# Nanobody variants against an Rpn family nuclease

## Sequences and binding site

Target, an Rpn family recombination-promoting nuclease/putative transposase from Burkholderiaceae, or possibly one domain of it: MIPPRFLRAVNNARPHGAHRYDLFGPKIGRRLTLFGRLALDLWVRLETDPHVVTYCERPLCIPDAKPPRVVDFWVRTHDDEKLCLVLQTAEARSVAQGGRLFPAFQLWSQTSSLQLQMIHPRELDDPQVLHENRIMMLRYLAGSYARPVEKLTSDVITACSDGATLAELERRFATVDPMLVRSAVFRLVLRGEVACPALAFEPLGPNTHLEPV

Starting nanobody (VHH, 124 residues): QVQLQESGGGLVQPGGSLRLSCAASGFTLGALHMSWVRQAPGEGREWVSGISLSGFWKDYADSVKGRFTIARDNVKNTLYLLMDSLKSDDTAVYYCAKHRNLKHITRIDDFDSWGQGTQVTVSS

A model of the two together, with the target as the first chain:
């Protein structure tokens, strides 16, 4: 495994009026602080997308940006590394009109094998049910992060080979703490090793169907 | 069972535009990574574009960057490829493809399902 390019956020002052979110990131194995709902929404996508290996919040400041501008995330995917910049209103307008944001920084990112991804805030809109289901899964992963679950996840994959509901899995593994069974299932869903076809359409619950990938 | 049906191909002049559609059944597009792949006569398959299961990560082959756009409509369970500024080199059969694993969106050897394809022909 290649070491992360960025390990921790730059020390930067919180914007006035921004909501503060103190979180635990299962993929990075540490706590982090995010500022503003858009950063939270992007973080939920980073933690719940199997394409994403790891990330770092606020990895660097854009040199010579006026006013000062911090990159929102560095992200390693299975294919590449990206720097993510969630566009502010004026930035999104400039891009829509054909303007180029931070041209020297864009050139630097290209020569550093980093893809600069500019994200319009509307790209972070999700159905409310999907958002709530992802938050629930991440809470289970955070609560059981230090627990060894490798044997259980293997057994759950096998149990899903003909499809199963969450309730059926909890009954099949009734000798295991039910919270740990759910955590194992959710880890597999978030890693893309078990499918949950209704994830974006129905709240997670006992009748939630899981099936092989 | 997984089914993929491409449509929207046709004959177009250089500089023209087309929109390809891929209707999916038997699975939800939002649960899987998807790609567009093309095969020109006498050539191997070439990965064109990919989209992650969340719809958030998108990528394109260098030969089509800036001209093609991958998109997805989760309500219609349909994947799209919007092709602008078409060139004769874009002539091929286009397939939508379902990724086997959920790690990569760029690897052509990662597919377990694809459709019948739709022909795109760019000629004057």
């Amino acid at each position: 495994m290649i070491p992360p390019r960025f390990l921790r956020a730059v020390n930067n002052a919180r914007p006035h009026g921004a909501h503060r979110y103190d979180l635990f990131g299962p993929k990075i194995g540490r706590r982090l602080t995010l500022f503003g709902r858009l950063a939270l929404d992007l973080w939920v996508r980073l933690e719940t997308d199997p394409h994403v290996v790891t990330y770092c919040e606020r990895p660097l400041c854009i040199p010579d940006a006026k006013p000062p501008r911090v990159v929102d995330f560095w992200v390693r995917t299975h294919d590449d590394e990206k720097l993510c910049l969630v566009l502010q209103t004026a930035e999104a307008r400039s891009v829509a009109q054909g303007g180029r944001l931070f041209p020297a920084f864009q050139l630097w990112s290209q020569t550093s094998s980093l893809q600069l991804q500019m994200i319009h805030p509307r790209e972070l809109d999700d159905p409310q049910v999907l958002h709530e289901n992802r938050i629930m899964m991440l809470r289970y992963l955070a609560g059981s992060y230090a627990r060894p679950v490798e044997k259980l996840t293997s057994d759950v994959i096998t149990a899903c080979s003909d499809g199963a509901t969450l309730a059926e899995l909890e009954r099949r593994f009734a000798t295991v703490d039910p919270m740990l069974v759910r955590s194992a299932v959710f880890r597999l869903v978030l890693r893309g090793e078990v499918a949950c076809p209704a994830l974006a359409f129905e709240p997670l619950g006992p009748n939630t169907h899981l099936e092989p990938v | 069972q997984v089914q993929l049906q491409e449509s929207g191909g046709g004959l177009v002049q250089p500089g023209g535009s087309l929109r390809l559609s891929c209707a999916a059944s038997g699975f939800t597009l939002g649960a899987l990574h998807m790609s567009w792949v093309r095969q020109a006569p006498g050539e191997g398959r070439e990965w064109v574009s990919g989209i992650s299961l969340s719809g958030f990560w998108k990528d394109y082959a260098d030969s089509v960057k800036g001209r093609f756009t991958i998109a997805r409509d989760n309500v219609k369970n349909t994947l799209y490829l919007l092709m602008d500024s078409l060139k004769s080199d874009d002539t091929a059969v286009y397939y939508c493809a379902k990724h086997r694993n959920l790690k990569h969106i760029t690897r052509i050897d990662d597919f377990d399902s694809w459709g019948q394809g739709t022909q795109v022909t760019v000629s004057s």

The site combined polar loops, around target D49–V52 and H78–D80, with a largely hydrophobic surface formed by helix and strand residues such as target L42, L46, C84 and I119. The nanobody's CDR2 placed F56 and W57 on that surface, while CDR3 residues L102–T106 ran along the loops.

All structures and outcomes described here were predicted computationally, and none was measured experimentally. Numbering is sequential along each chain and follows no antibody scheme. Residues belong to the nanobody unless marked as the target's.

## CDR3 at target H51, H78 and D79

The predicted effect of H104Y on the starting design was negative. In CDR3, H104 had rested against target H78 and D79, hydrogen bonding to the backbone of the former and to the latter. The mutant could not be placed reliably on the target. Tyrosine is longer than histidine and probably could not reproduce this polar geometry.

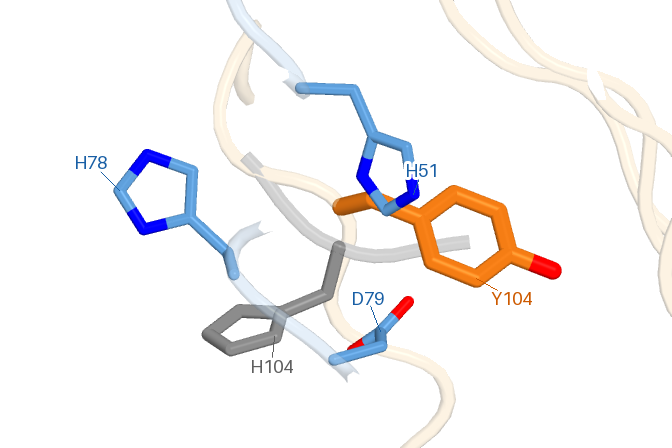
H104Y laid onto the earlier pose, with the old side chain in gray, the new one in orange and target H51, H78 and D79 in blue. Only one of the repeated predictions is pictured each time, with dashes for its possible hydrogen bonds; the text goes by what most predictions agree on, which may be fewer bonds.

Computed binding went down sharply with the CDR3 pair R100K and K103S. R100 had made no steady target contact, whereas K103 had lain against target H78 and formed a backbone hydrogen bond to target H51. No dependable binding mode emerged. Serine may be too short to preserve that packing, although neither mutation was tested alone.

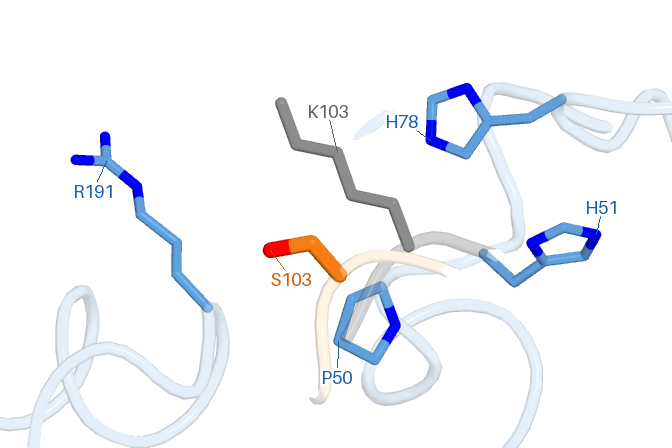
K103S beside target P50, H51, H78 and R191.

The K103T and T106N mutant was expected to be a much weaker binder than the start. It shortened the side chain beside target H78 and replaced a CDR3 threonine that had held target D79 through packing and hydrogen bonds. Its placement was uncertain, so the loss could not be traced to either contact.

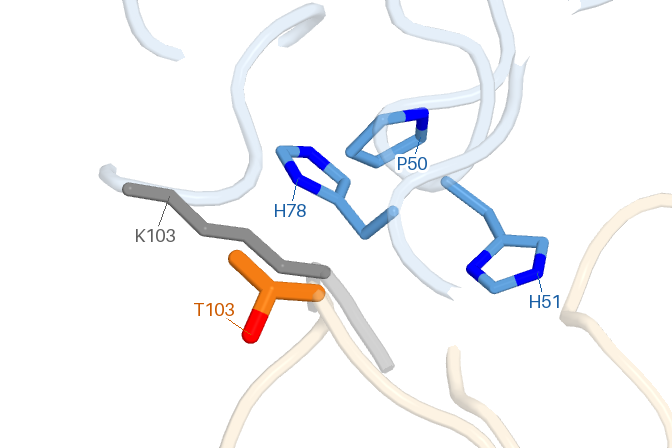
K103T near target P50, H51 and H78.

Combining K103R with H104Y was predicted to be very harmful. Both original residues had leaned on target H78, and the mutant had no well-defined pose. The drop exceeded that for H104Y alone, suggesting that neighboring enlarged side chains were harder to accommodate together.

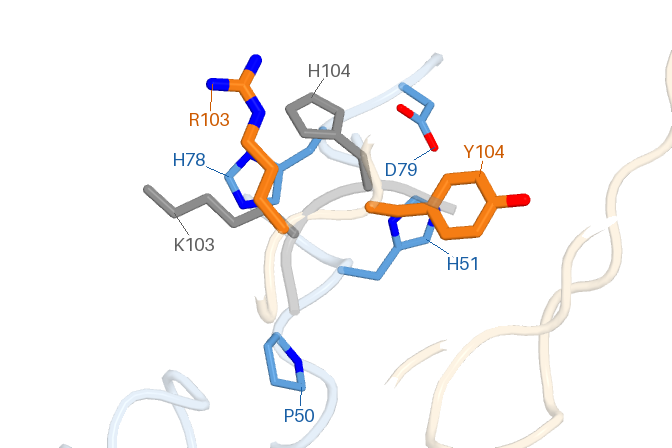
K103R and H104Y laid onto the earlier pose, with target P50, H51, H78 and D79.

## CDR2 and CDR3 across the loops and hydrophobic surface

S54T in CDR2, together with T106N, left computed binding about level with the start. T54 kept the serine's hydrogen bond to target D49 and added packing against it, as suits a slightly larger residue that retains a hydroxyl. N106 still touched target D79 but no longer hydrogen bonded to it. Either those bonds were dispensable or the changes offset each other. Neither mutation was retained.

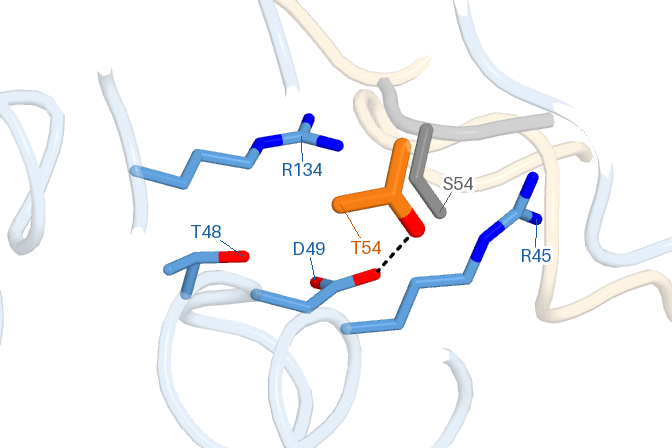
S54T among target R45, T48, D49 and R134.

R100K with K103R was predicted to be harmless, though it brought no gain and was not kept. K100, like the arginine before it, had no steady target contact. R103 preserved the packing against target H78 and the backbone bond to target H51, while neighboring L102 lost its own backbone bond to that histidine. Another long, positive side chain thus appeared acceptable at 103 in this setting.

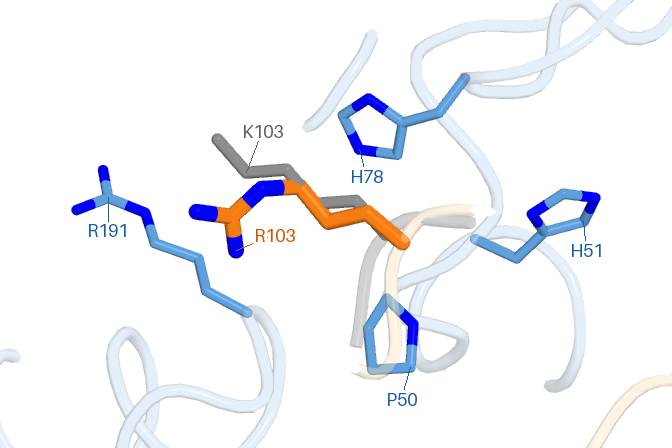
K103R with target P50, H51, H78 and R191.

For L102V and I105Y, both in CDR3, the predicted effect was negative. L102 had contacted target P50 and G192 and paired its backbone with that of target H51. I105 had touched the same histidine and made a backbone bond to target D79. No trustworthy pose was obtained, but reduced reach at 102 or added bulk at 105 could have spoiled the fit.

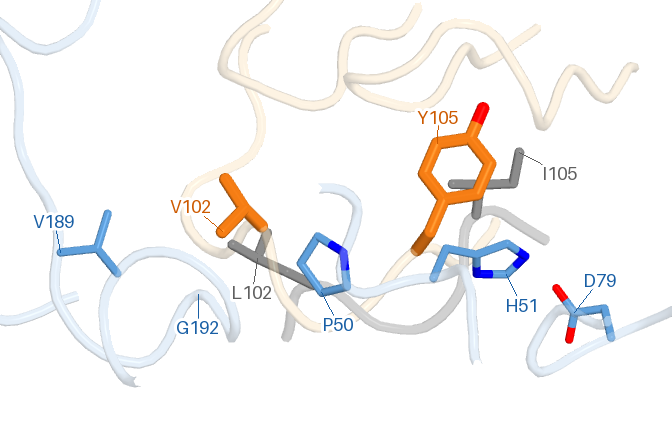
L102V and I105Y near target P50, H51, D79 and G192.

F56Y in CDR2, paired with I105V, sent computed binding far down. The F56 ring had been surrounded by target L42, R45, I119 and L124, a mostly nonpolar setting where a tyrosine hydroxyl could be costly to bury. Valine also offered less surface to target H51 than isoleucine. Without a reliable model of the complex, these explanations could not be separated.

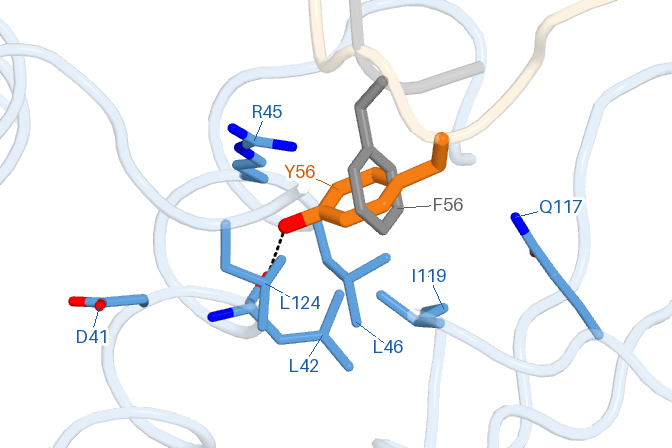
F56Y among target L42, R45, L46, Q117, I119 and L124.

A much weaker binder was expected from L102M and K103N. Methionine replaced the branched leucine beside target P50 with a more flexible chain, and asparagine shortened the residue lying along target H78. Either might have loosened CDR3, but the mutant's position was too uncertain to show how.

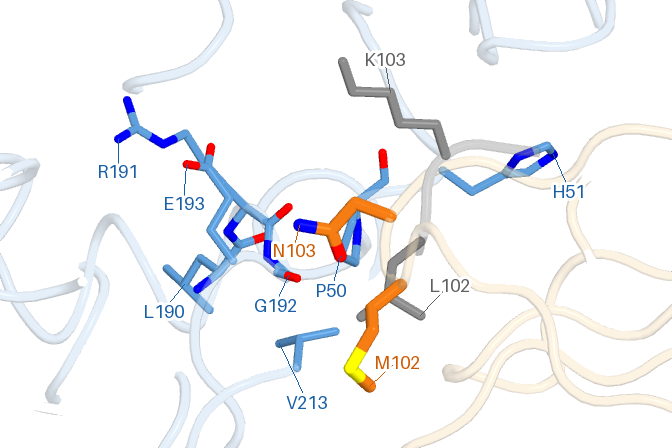
L102M and K103N laid onto the earlier pose, near target P50, H51, R191, G192 and E193.

The predicted effect of R100K with I105L was neutral. Position 100 again lacked a steady target contact. L105 kept the backbone hydrogen bond to target D79 but lost the packing against target H51, suggesting that this packing was not essential. The starting sequence remained the best design so far.

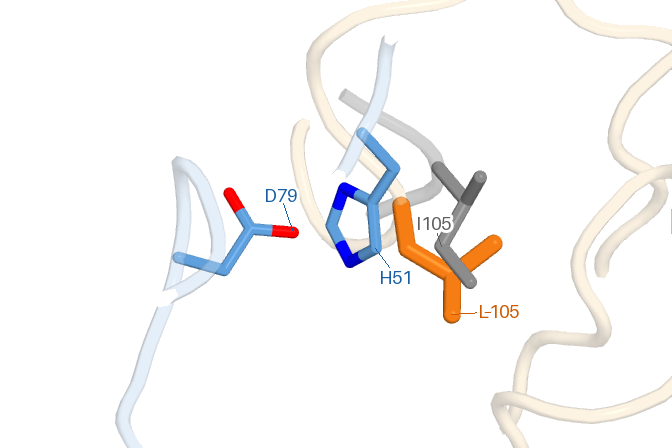
I105L beside target H51 and D79.

## The CDR1 edge and the central contacts

T28I in CDR1 and H104D in CDR3 were together predicted to be strongly harmful. T28 had only grazed target F201, whereas H104 had been closely engaged with target H78 and D79. An aspartate at 104 would put negative charge beside target D79. Repulsion was therefore plausible, although the mutations were not separated and the mutant yielded no convincing pose.

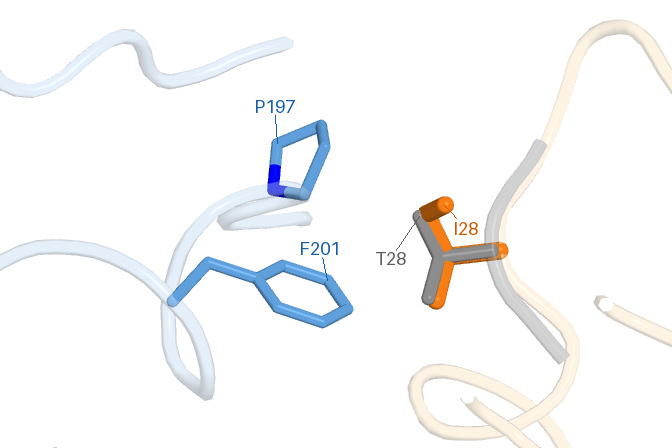
T28I laid onto the earlier pose, near target P197 and F201.

Computed binding fell steeply for T28W combined with the CDR2 mutation W57R. W57 had nestled among target L46, H51, V52, V75, K82, C84 and Q117 while hydrogen bonding to target D49. Arginine can donate hydrogen bonds, but it lacks the broad aromatic surface and would bring positive charge near target K82. The complex was not modelled reliably, and a cost from the bulky W28 could not be excluded.

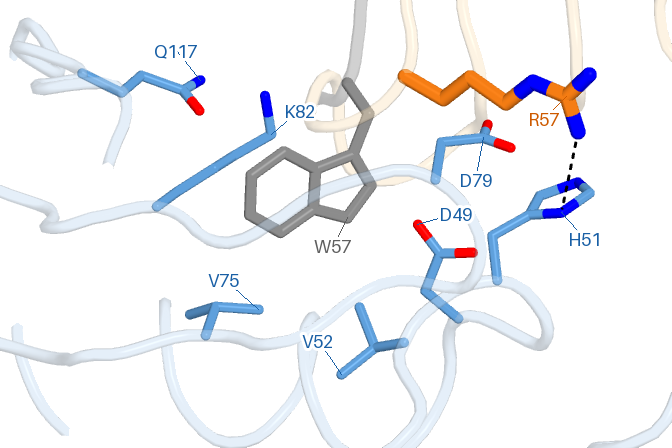
W57R among target D49, H51, V52, V75, K82 and Q117.

The single CDR2 mutation S54D raised computed binding greatly. Serine had hydrogen bonded to target D49, whereas aspartate formed a salt bridge with target R45 on the adjoining helix. The nanobody shifted its pose, and W57 lost contact with target V75. The new charge pair, perhaps helped by the repositioning, apparently outweighed what was lost. This mutant became the best design so far, and D54 was carried forward.

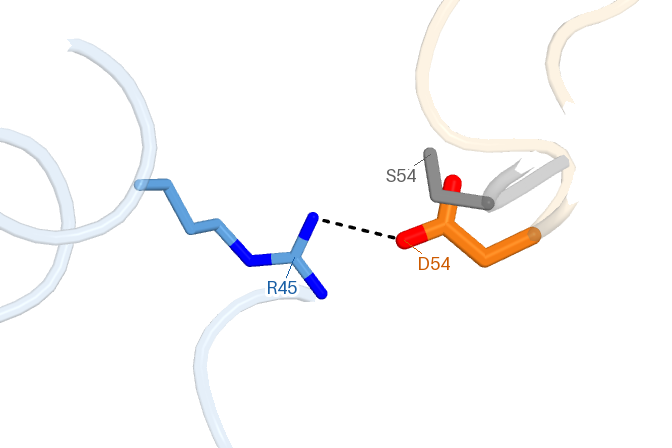
S54D and target R45, with the old binder laid onto the new pose.

## Packing around target P50, H51 and I119

Added to the S54D design, K103S and I105Y had a strongly negative predicted effect. K103 and I105 had still lain against target H78 and H51, respectively, and the mutant could not be positioned with confidence. Each mutation had already appeared in an unfavorable pair. This was consistent with a need for length at 103 or limited room at 105, without establishing either.

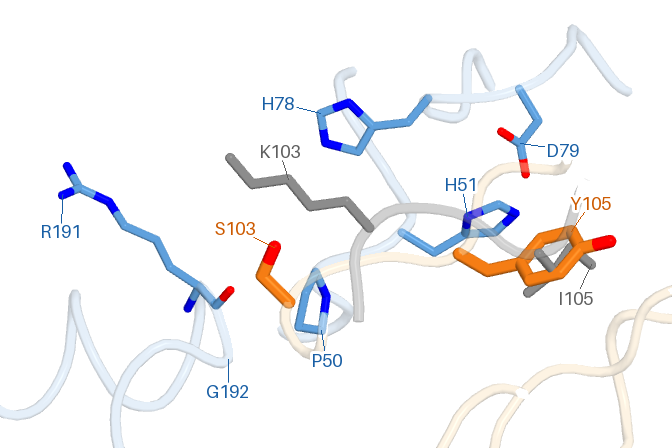
K103S and I105Y laid onto the earlier pose, with target P50, H51, H78 and D79.

The F56A and L102F mutant was expected to bind far more weakly than the S54D design. In the shifted pose, F56 had contacted target L42, R45, I119, E123 and L124, with a backbone hydrogen bond to target Q117. Alanine would leave most of that space empty, while phenylalanine at 102 might crowd target P50 and disturb the backbone pairing with target H51. No reliable structure was available to check either idea.

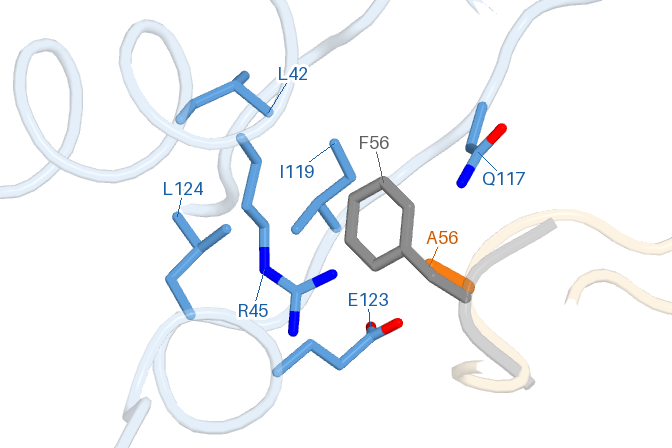
F56A laid onto the earlier pose, among target L42, R45, Q117, I119, E123 and L124.

## Positions in and around the contact loops

N101S and F111I, both in CDR3, were jointly predicted to be helpful. Neither position touched the target steadily before or after, so direct contacts did not explain the gain. Elsewhere, D59 in CDR2 acquired a salt bridge with target K82, possibly through an indirect change in how the loops sat. Both mutations joined S54D in the best design so far.

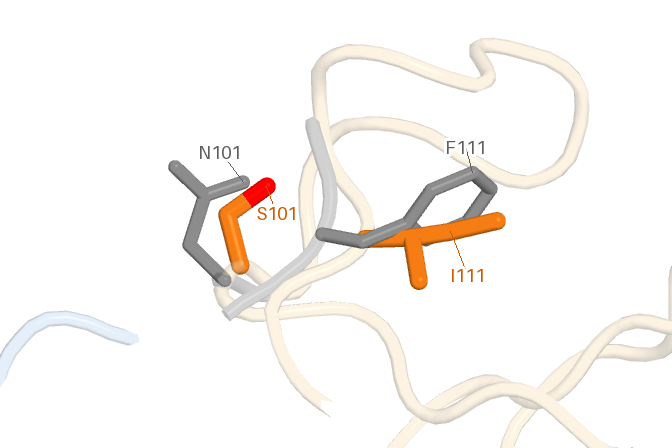
N101S and F111I, with no target residue close enough to be drawn.

On that background, computed binding was essentially unchanged by K103R and I105L. R103 kept the lysine's contacts with target H51 and H78 and added a salt bridge to target E193. L105 preserved both the packing against target H51 and the backbone bond to target D79. These conservative replacements seemed to fit, but the added charge pair brought no evident net benefit, and they were not retained.

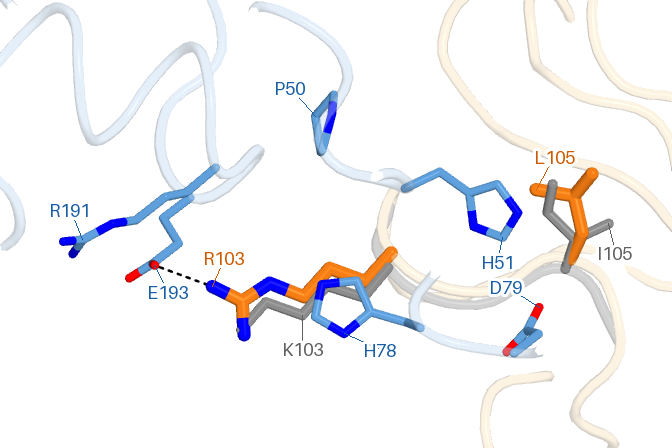
K103R and I105L with target H51, H78, D79 and E193.

L29F in CDR1 with L53W in CDR2 was expected to give a stronger binder than the best design so far. L53, which had touched target P50 at the start, by now had no steady contact. The larger W53 reached target L130 and A200, nonpolar partners suited to an indole ring. Neither leucine nor phenylalanine at 29 engaged the target steadily. The new packing was a plausible explanation, but an indirect contribution from F29 remained possible. Both mutations were kept.

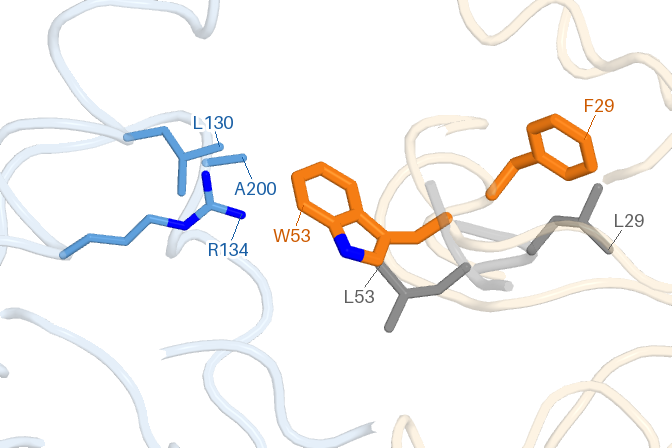
L53W and L29F, with target L130, R134 and A200.

## The interface as a whole

The best design overall carried L29F, L53W, S54D, N101S and F111I. It was predicted to bind far better than the start, and its interface was modelled with confidence.

Final nanobody: QVQLQESGGGLVQPGGSLRLSCAASGFTFGALHMSWVRQAPGEGREWVSGISWDGFWKDYADSVKGRFTIARDNVKNTLYLLMDSLKSDDTAVYYCAKHRSLKHITRIDDIDSWGQGTQVTVSS

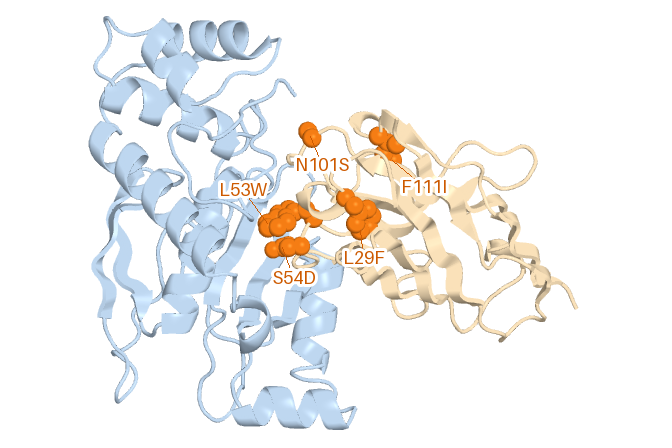
The whole final complex, with the target in pale blue, the nanobody in pale orange and the side chains that differ from the start as orange spheres.

In CDR2, the predictions favored aromatic packing flanked by complementary charge. F56 covered the surface around target L42, I119 and L124, and W57 lay against target L46, H51 and C84 while hydrogen bonding to target D49. Aspartate at 54, paired with target R45, was the only improvement isolated to a single mutation, although it lay near the like-charged target D126 in the final model. D59 similarly paired with target K82 despite nearby target D80. A large aromatic at 53 extended the interface to target L130 and A200 and was favored together with F29. Away from the contacts, S101 and I111 were favored as a pair.

In CDR3, the predictions favored preserving the original chemistry. That meant leucine at 102 against target P50, and a long, positive residue at 103 along target H78, where the final design's lysine also formed a salt bridge with target E193. Histidine suited 104, isoleucine or leucine suited 105, and threonine at 106 supplied hydrogen bonds to target D79, though asparagine was tolerated there in one pairing.

The predictions argued directly against tyrosine at 104. On the less certain evidence of paired mutations, they also favored avoiding alanine or tyrosine at 56, arginine at 57, valine, methionine or phenylalanine at 102, short neutral residues at 103, an acid at 104, and tyrosine or valine at 105.